Nanobody design against the Cu/Ag efflux protein CusF

Methionine is the signature residue of the site studied here, recurring along a short stretch that runs from a loop into a strand. Its flexible, sulfur-containing side chain generally packs well against nonpolar partners. The target was the Cu/Ag efflux protein CusF from Roseiarcus, possibly one domain of it, and the binder was a nanobody (VHH). All structures and binding outcomes described here were computed, not measured.

Target sequence: MRRLRPVAMAIVALGLATSLAGGQEATSGIFAGHGRVEAVAPGTGALTIVHDDIEGFMPAMEMMYKVKTPDLSRDLRPGDAIDFKIDASTYTVIQVTRVLGAK

Starting nanobody: QVQLQESGGGLVQAGGSLRLSCKASGIIVSSAGVTWYRQAPGKERELVALISRGGSTFTVDSVKGRFTISRDNVQNTVYLEMNNLKPEDTAVYYCNANDLRTVKEYWGQGTQVTVSS

Co-folded model of the target and the binder:
Amino acid sequence: MRRLRPVAMAIVALGLATSLAGGQEATSGIFAGHGRVEAVAPGTGALTIVHDDIEGFMPAMEMMYKVKTPDLSRDLRPGDAIDFKIDASTYTVIQVTRVLGAK
Amino acid sequence: QVQLQESGGGLVQAGGSLRLSCKASGIIVSSAGVTWYRQAPGKERELVALISRGGSTFTVDSVKGRFTISRDNVQNTVYLEMNNLKPEDTAVYYCNANDLRTVKEYWGQGTQVTVSS
């Protein structure tokens, strides 16, 4: 009971519920997506991706995304299935893996 | 030639509303990804809202519930409806369109939004 004074109060929660305000990770952080490459920009390596829901971030859509470095998309071609990571604060793809044999 | 023309900016009191328009020519907005960005003095340009070719939308948390992006395919125009405006929304607002096939990017000239307290 008493001890809780400190405990309950201290911890509590406080910031605590900000973890619950998981909305914070919804606006910042790195999110995993899955989709198919529709186009690759020459030079910049930017990708047009038709992707599924990116949980906690954005719904399924077809959109263009920058890539952190052109090397990330160097070997990608239209039609490739990919798993990718996107940085929500910059709307930039930071990792891409081609999914072989997938549909 | 692709051209994007923003309009609808201006001076408004805090709590007020504006609707920005991005009228396109040379590109069909329903075939593009269209994004609104803004840039306040001394700050970097930031994404505000986007609408995909299929009509799915995304809006950043700082304006969610206050700003709505929409598209009129007949008018070939994308809108940004801005409600409950705050002084921190003061910026030049830019329309950006991406041809999703060629991945080419086009920018408008921008429209000033100034929110007075």
């Amino acid at each position: 009971m008493r001890r809780l004074r400190p405990v309950a109060m201290a911890i509590v929660a406080l910031g605590l519920a900000t973890s619950l305000a998981g909305g914070q990770e919804a606006t910042s952080g790195i999110f995993a997506g899955h989709g198919r490459v529709e186009a690759v920009a020459p030079g910049t390596g930017a990708l047009t991706i038709v992707h599924d829901d990116i949980e906690g971030f954005m719904p399924a859509m077809e959109m263009m995304y920058k890539v952190k470095t052109p090397d990330l998309s160097r070997d990608l071609r239209p039609g490739d299935a990919i798993d990718f990571k996107i940085d929500a604060s910059t709307y930039t793809v930071i990792q891409v893996t081609r999914v072989l044999g997938a549909k | 030639q692709v051209q994007l023309q923003e309009s609808g900016g201006g001076l408004v009191q805090a709590g007020g509303s504006l609707r920005l328009s991005c009228k396109a020519s040379g590109i069909i907005v329903s075939s593009a990804g269209v994004t609104w960005y803004r840039q306040a003095p001394g700050k970097e340009r930031e994404l505000v809202a986007l609408i995909s070719r299929g009509g799915s939308t995304f809006t950043v948390d700082s304006v969610k519930g206050r700003f709505t992006i929409s598209r009129d395919n007949v008018q070939n125009t994308v809108y940004l409806e801005m409600n409950n405006l705050k002084p921190e929304d003061t910026a030049v607002y830019y329309c950006n369109a991406n041809d999703l096939r060629t991945v080419k990017e086009y920018w408008g000239q921008g429209t000033q939004v100034t929110v007075s307290s």

Residues are numbered sequentially along each chain, not by an antibody scheme. In the starting model, the nanobody's CDR2 lay along target residues F57 to M63, its CDR3 covered target M64, T48 and the patch around A39, and its framework residue L47 rested on target Y91. In each round, a script made one or more substitutions in the best design so far, called the template, and the result was compared with that template.

Round 1. The first substitution was N to Q at position 98, in CDR3, where the asparagine had packed against target M64. The predicted effect was positive, and Q98 entered the template. The glutamine kept that packing and added a hydrogen bond to the backbone of M64. Elsewhere, binder S52 came to rest on target M63, and binder E105 on M64. Glutamine carries the same amide as asparagine on a chain one carbon longer, which probably let it reach the backbone.

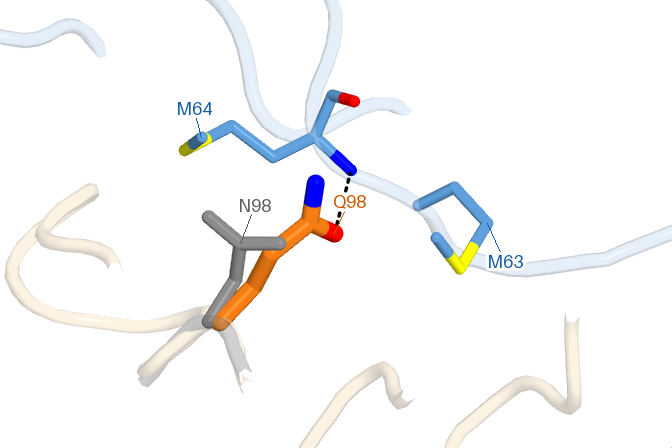
N to Q at position 98 near target M63 and M64, with the old binder laid onto the new pose, the old side chain gray, the new one orange and target residues blue. The close-ups each come from a single predicted structure, whose polar contacts are dashed; the text follows the consensus of the predictions, so the two can differ.

Round 2. Also in CDR3, L to Y at position 100 replaced a leucine that packed against target T48, E62, M63 and M64 and hydrogen-bonded to T48 through its own backbone. This had a negative predicted effect and was not kept. The tyrosine held on to T48 and E62 and added a hydrogen bond to the E62 backbone, but it left both methionines. Binder S52 lost its packing, and Q98 its hydrogen bond. The long, rigid ring seemed to fit poorly where the leucine had nestled.

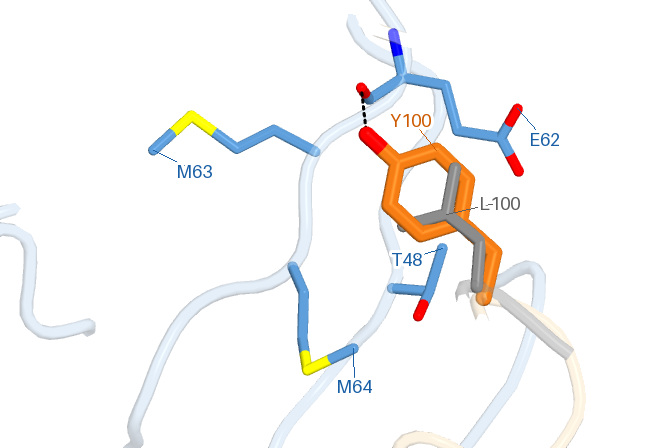
L to Y at position 100, with target T48, E62, M63 and M64.

Round 3. In CDR2, the substitution was F to H at position 58, whose ring had lain against target F57, M58 and Y91. The predicted effect was positive, so the template now carried H58 as well as Q98. Histidine preserved all that packing while forming hydrogen bonds to Y91 and to the backbone of F57. This part of the target offers polar groups among its nonpolar ones, and a flat ring with nitrogen atoms could apparently satisfy both.

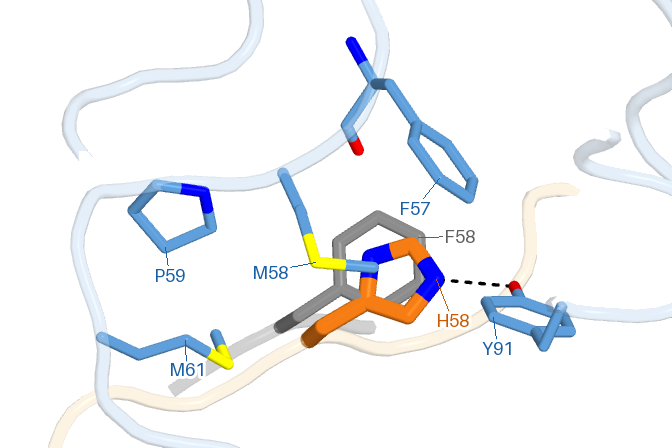
F to H at position 58, with target F57, M58, P59, M61 and Y91.

Round 4. L to Y at position 100 was tried on the updated template, in which the leucine still contacted target T48, E62, M63 and M64. The predicted effect was strongly negative, and the leucine stayed. The tyrosine packed only on T48 and E62, the backbone hydrogen bond to T48 was gone, and binder S52 slipped off target M63. With either template, tyrosine gave up the methionine contacts, a likely cause of both setbacks.

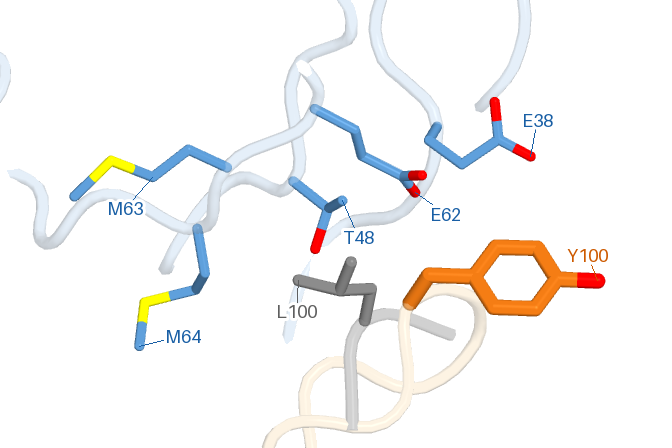
L to Y at position 100, with target E38, T48, E62, M63 and M64.

Round 5. S to V at position 56 changed a CDR2 serine that hydrogen-bonded to the backbone of target A60 and packed on M61. The predicted effect was neutral, leaving the template as it was. Valine has no hydroxyl with which to make that bond, but it packed on target P59 and M61. Either the new packing offset the loss, or the bond had contributed little.

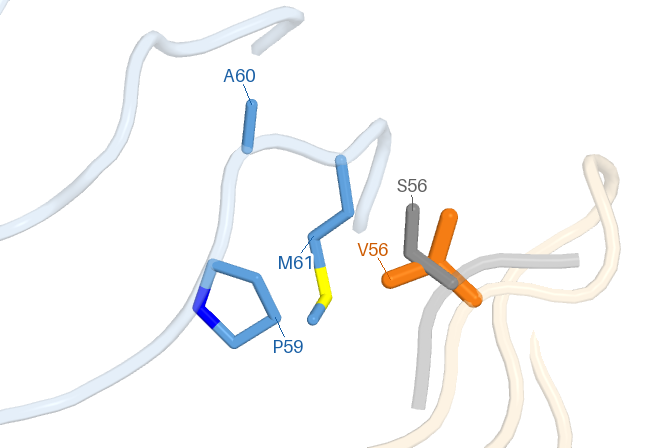
S to V at position 56, with target P59, A60 and M61.

Round 6. The CDR3 arginine replaced in R to L at position 101 had only grazed target A39. The prediction hardly moved, and the substitution was dropped. Leucine merely brushed target E38 and A39, and a hydrogen bond between binder framework residue D61 and target T27 disappeared. Position 101 appeared to lie at the rim, where neither charge nor hydrophobicity counted for much.

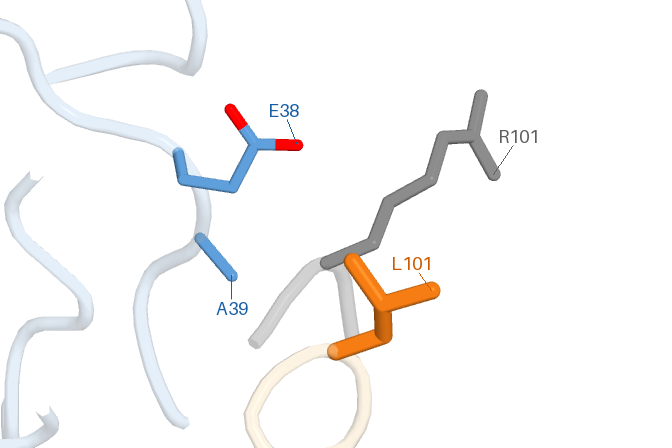
R to L at position 101, with target E38 and A39.

Round 7. Next came S to N at position 52, a CDR2 serine tucked against target M61 and M63. The predicted effect was strongly negative, and the template was unchanged. Asparagine formed a hydrogen bond to the backbone of target E62 but lost the packing on both methionines. The damage spread: binder S56 and Q98 lost their hydrogen bonds, and L100 came off target M64. The larger polar side chain probably crowded a tight spot and unsettled both loops.

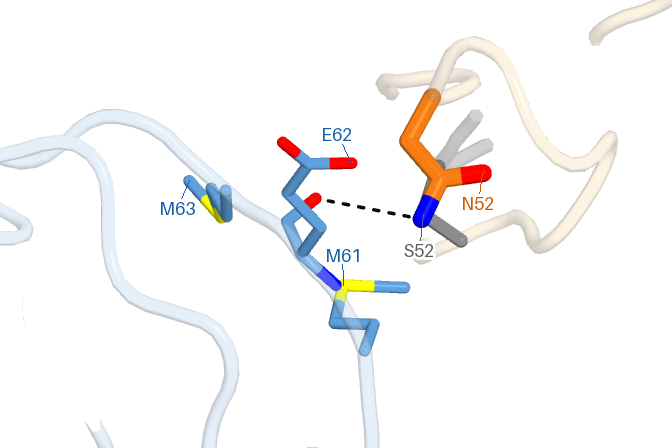
S to N at position 52, with target M61, E62 and M63.

Round 8. Three substitutions were made together: G to M at position 33 in CDR1, and R to K at position 53 and T to V at position 57 in CDR2. The glycine had skimmed target M63, the arginine had formed a salt bridge with E62, and the threonine had lightly touched P59 and M61. Their joint predicted effect was strongly negative, and none was kept. The new M33 packed on target M63, K53 retained the salt bridge and V57 stayed marginal, but the nanobody shifted on the target. Binder S52 lost target M63, H58 lost its packing on F57, and Q98 lost its hydrogen bond. Added bulk at position 33 may have forced the shift, though no substitution was tested alone.

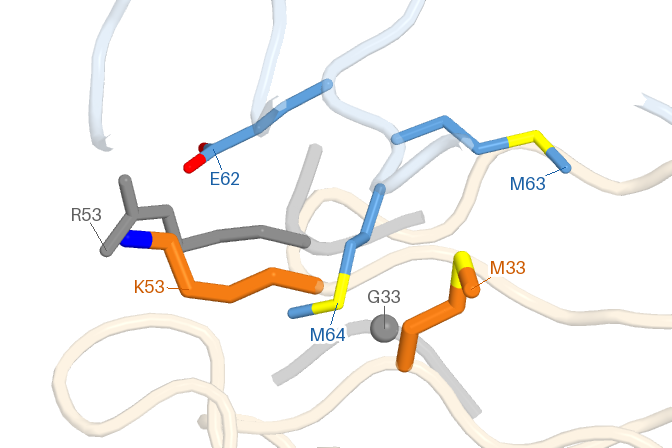
R to K at position 53 and G to M at position 33, with target E62, M63 and M64.

Round 9. K to I at position 104 altered a CDR3 lysine that had only glancing contact with target M64. With a neutral predicted effect, it was not adopted. The isoleucine made no lasting contact with the target, suggesting that this side chain lay outside the working interface.

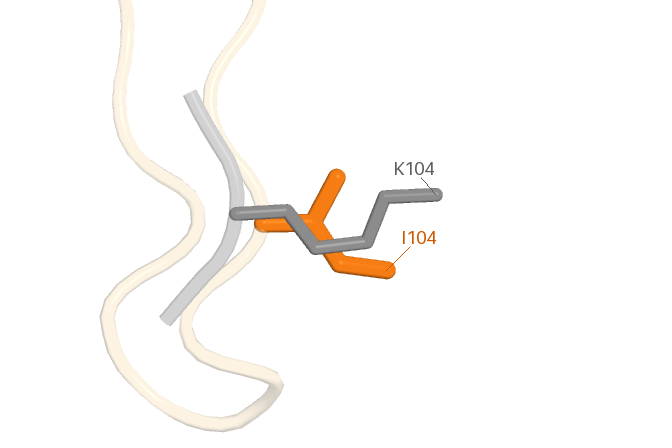
K to I at position 104, with no target residue close enough to be drawn.

Round 10. L to F at position 100 put a purely nonpolar ring in place of the leucine that lay among target T48, E62, M63 and M64. The predicted effect was negative, so L100 remained. Phenylalanine packed on the same residues, but the backbone hydrogen bond to T48 was lost. Binder V103 also came away from target A39 and V40, and S52 from M63. Hydrophobicity alone was evidently not enough, and the ring's bulk probably displaced the surrounding loop.

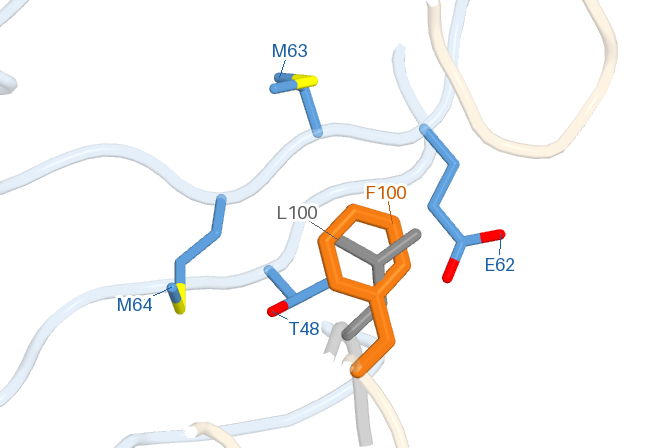
L to F at position 100, with target T48, E62, M63 and M64.

Round 11. With L to D at position 100, an acidic side chain took over the leucine's place beside target T48, E62, M63 and M64. A large negative effect was predicted, and the substitution was discarded. The aspartate made only faint contact with target E38, T48 and E62. Binder R53 gained a salt bridge to E38, but S52 lost target M63, Q98 lost its hydrogen bond and V103 lost V40. A short, charged group could not replace the nonpolar packing and was probably repelled by the nearby glutamates.

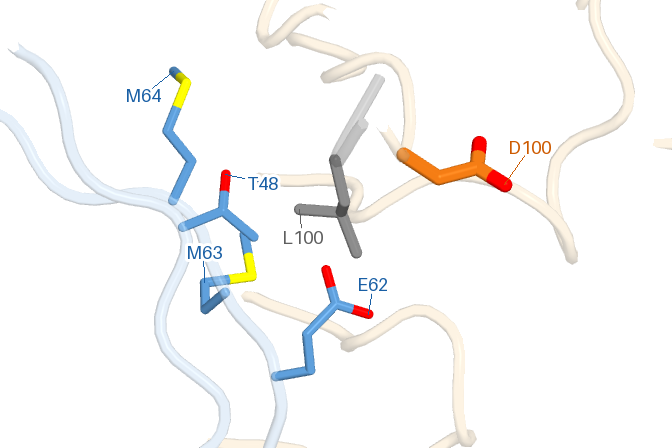
L to D at position 100, with target T48, E62, M63 and M64.

Round 12. This round combined I to F at position 51 in CDR2 with R to L at position 101 and V to D at position 103 in CDR3. The isoleucine and arginine had just brushed target M63 and A39, respectively, whereas the valine had packed on A39, V40, A41, A46 and M64. The predicted effect was strongly negative, and the template stood. Neither F51 nor L101 kept a steady contact, and D103 only skimmed target A39, T48 and M64. Binder L100 lost its hold on target T48 and M63, while D61 gained packing on T27. The substitution at 101 had been neutral alone in round 6. A charge on the nonpolar patch under position 103 was the likeliest cause, but a role for F51 could not be excluded.

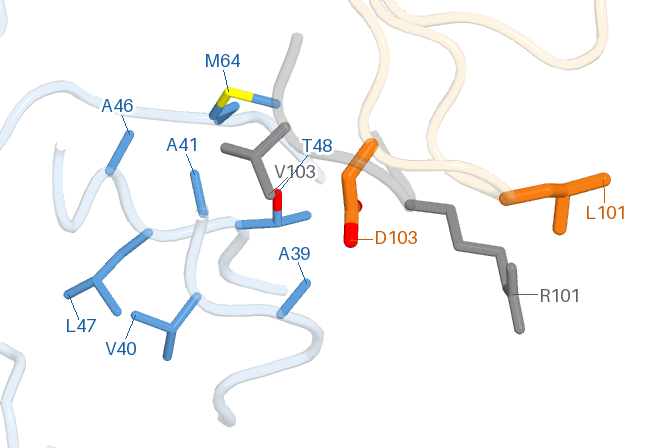
V to D at position 103 and R to L at position 101, with target A39, V40, A41, A46, L47, T48 and M64.

Round 13. L to M at position 50 and S to G at position 52, both in CDR2, came together with R to S at position 101 in CDR3. The old leucine and serine had each packed on target M61 and M63, and the arginine had grazed A39. The predicted effect was positive, and all three joined the template. The new M50 kept both methionine contacts and also reached target Y91. G52 touched M61, E62 and M63 only lightly, and S101 remained marginal. Binder R53 now packed on target E62 and formed a backbone-to-backbone hydrogen bond with it. Removing the side chain at 52 may have let the loop settle closer while flexible M50 filled space nearby, but the credit could not be divided.

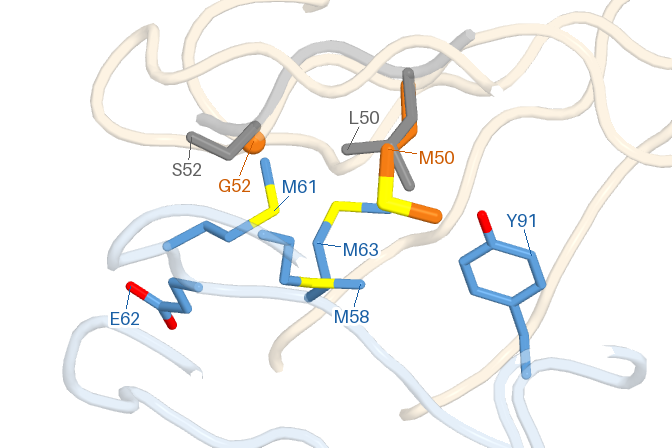
L to M at position 50 and S to G at position 52, with target M58, M61, E62, M63 and Y91.

Round 14. E to D at position 105 shortened a CDR3 side chain that packed on target M64. The predicted effect was neutral, and E105 was retained. Aspartate still reached M64, and binder V103 picked up a contact with target L47. The exact length of this acidic side chain seemed to matter little.

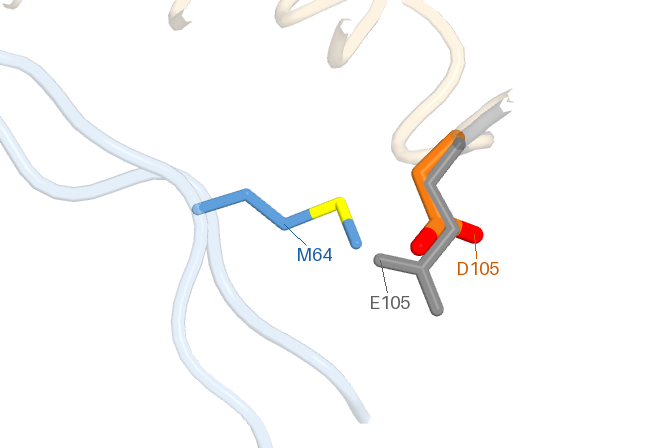
E to D at position 105, with target M64.

Round 15. S to W at position 56 exchanged the serine, with its hydrogen bond to the target A60 backbone and its packing on M61, for a large aromatic residue. The predicted effect came out negative, so the serine stayed. Tryptophan packed only on target P59. Since valine had lost the same hydrogen bond without penalty, the trouble probably lay in a ring too large to sit against M61.

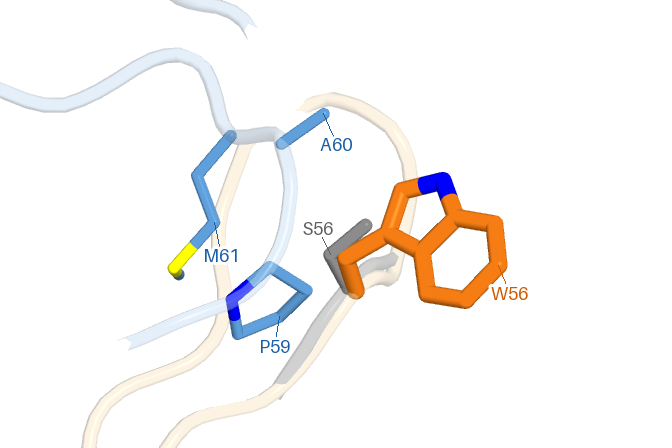
S to W at position 56, with target P59, A60 and M61.

Round 16. S to A at position 56 removed just the hydroxyl from the serine that contacted target A60 and M61. No appreciable effect was predicted, and the template was unchanged. Alanine made only light contact with target P59, A60 and M61. Taken with valine and tryptophan, this suggested that modest size mattered more here than any particular contact.

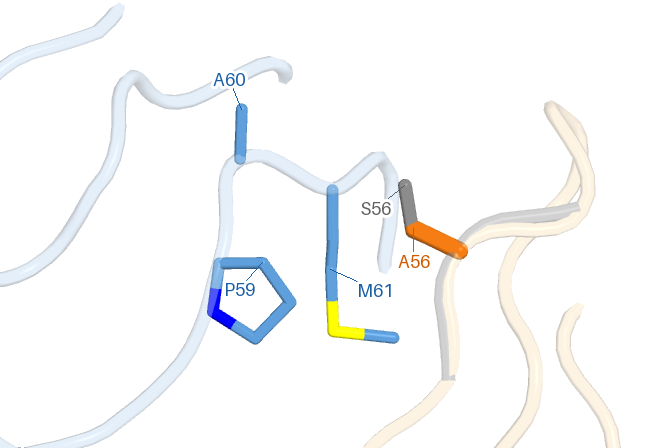
S to A at position 56, with target P59, A60 and M61.

The best design was the template from round 13, which differed from the start by M50, G52, H58, Q98 and S101. Its predicted binding was far better than that of the starting nanobody, and its interface was modelled with confidence.

Final nanobody: QVQLQESGGGLVQAGGSLRLSCKASGIIVSSAGVTWYRQAPGKERELVAMIGRGGSTHTVDSVKGRFTISRDNVQNTVYLEMNNLKPEDTAVYYCNAQDLSTVKEYWGQGTQVTVSS

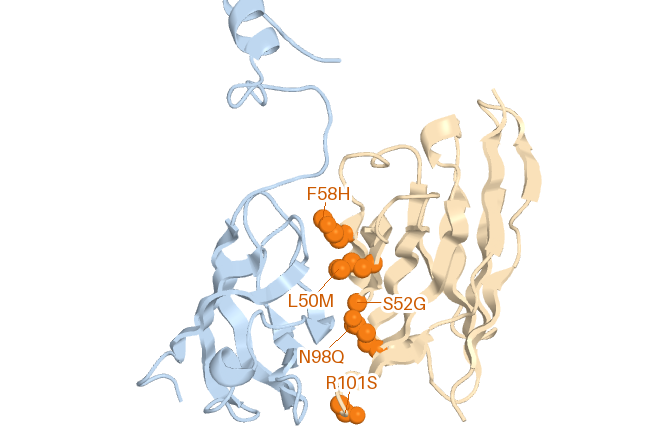
The whole final complex, with the target pale blue, the binder pale orange and the side chains that differ from the start shown as orange spheres.

Overall, the predictions favored close nonpolar packing on target M61, M63 and M64, supported by hydrogen bonds to the nearby target backbone. In CDR3, they favored leucine at binder position 100, a glutamine at 98 long enough to reach the M64 backbone, and a small nonpolar residue such as valine at 103 over the target's A39 to A46 patch. In CDR2, they favored histidine at 58, which both packed and hydrogen-bonded at target F57 and Y91, and, as a combination, methionine at 50 with glycine at 52. The salt bridge from binder R53 to target E62 and the packing of binder L47 on target Y91 were present at both start and finish. Binder positions 101, 104 and 105 tolerated the changes tried, as did 56 when its side chain stayed small.

The predictions argued against aromatic or acidic residues at binder position 100, asparagine at 52 and tryptophan at 56. Less certainly, they also argued against a charge at 103 and bulk at 33. A new hydrogen bond or salt bridge was favored only when the packing on the target's methionines survived.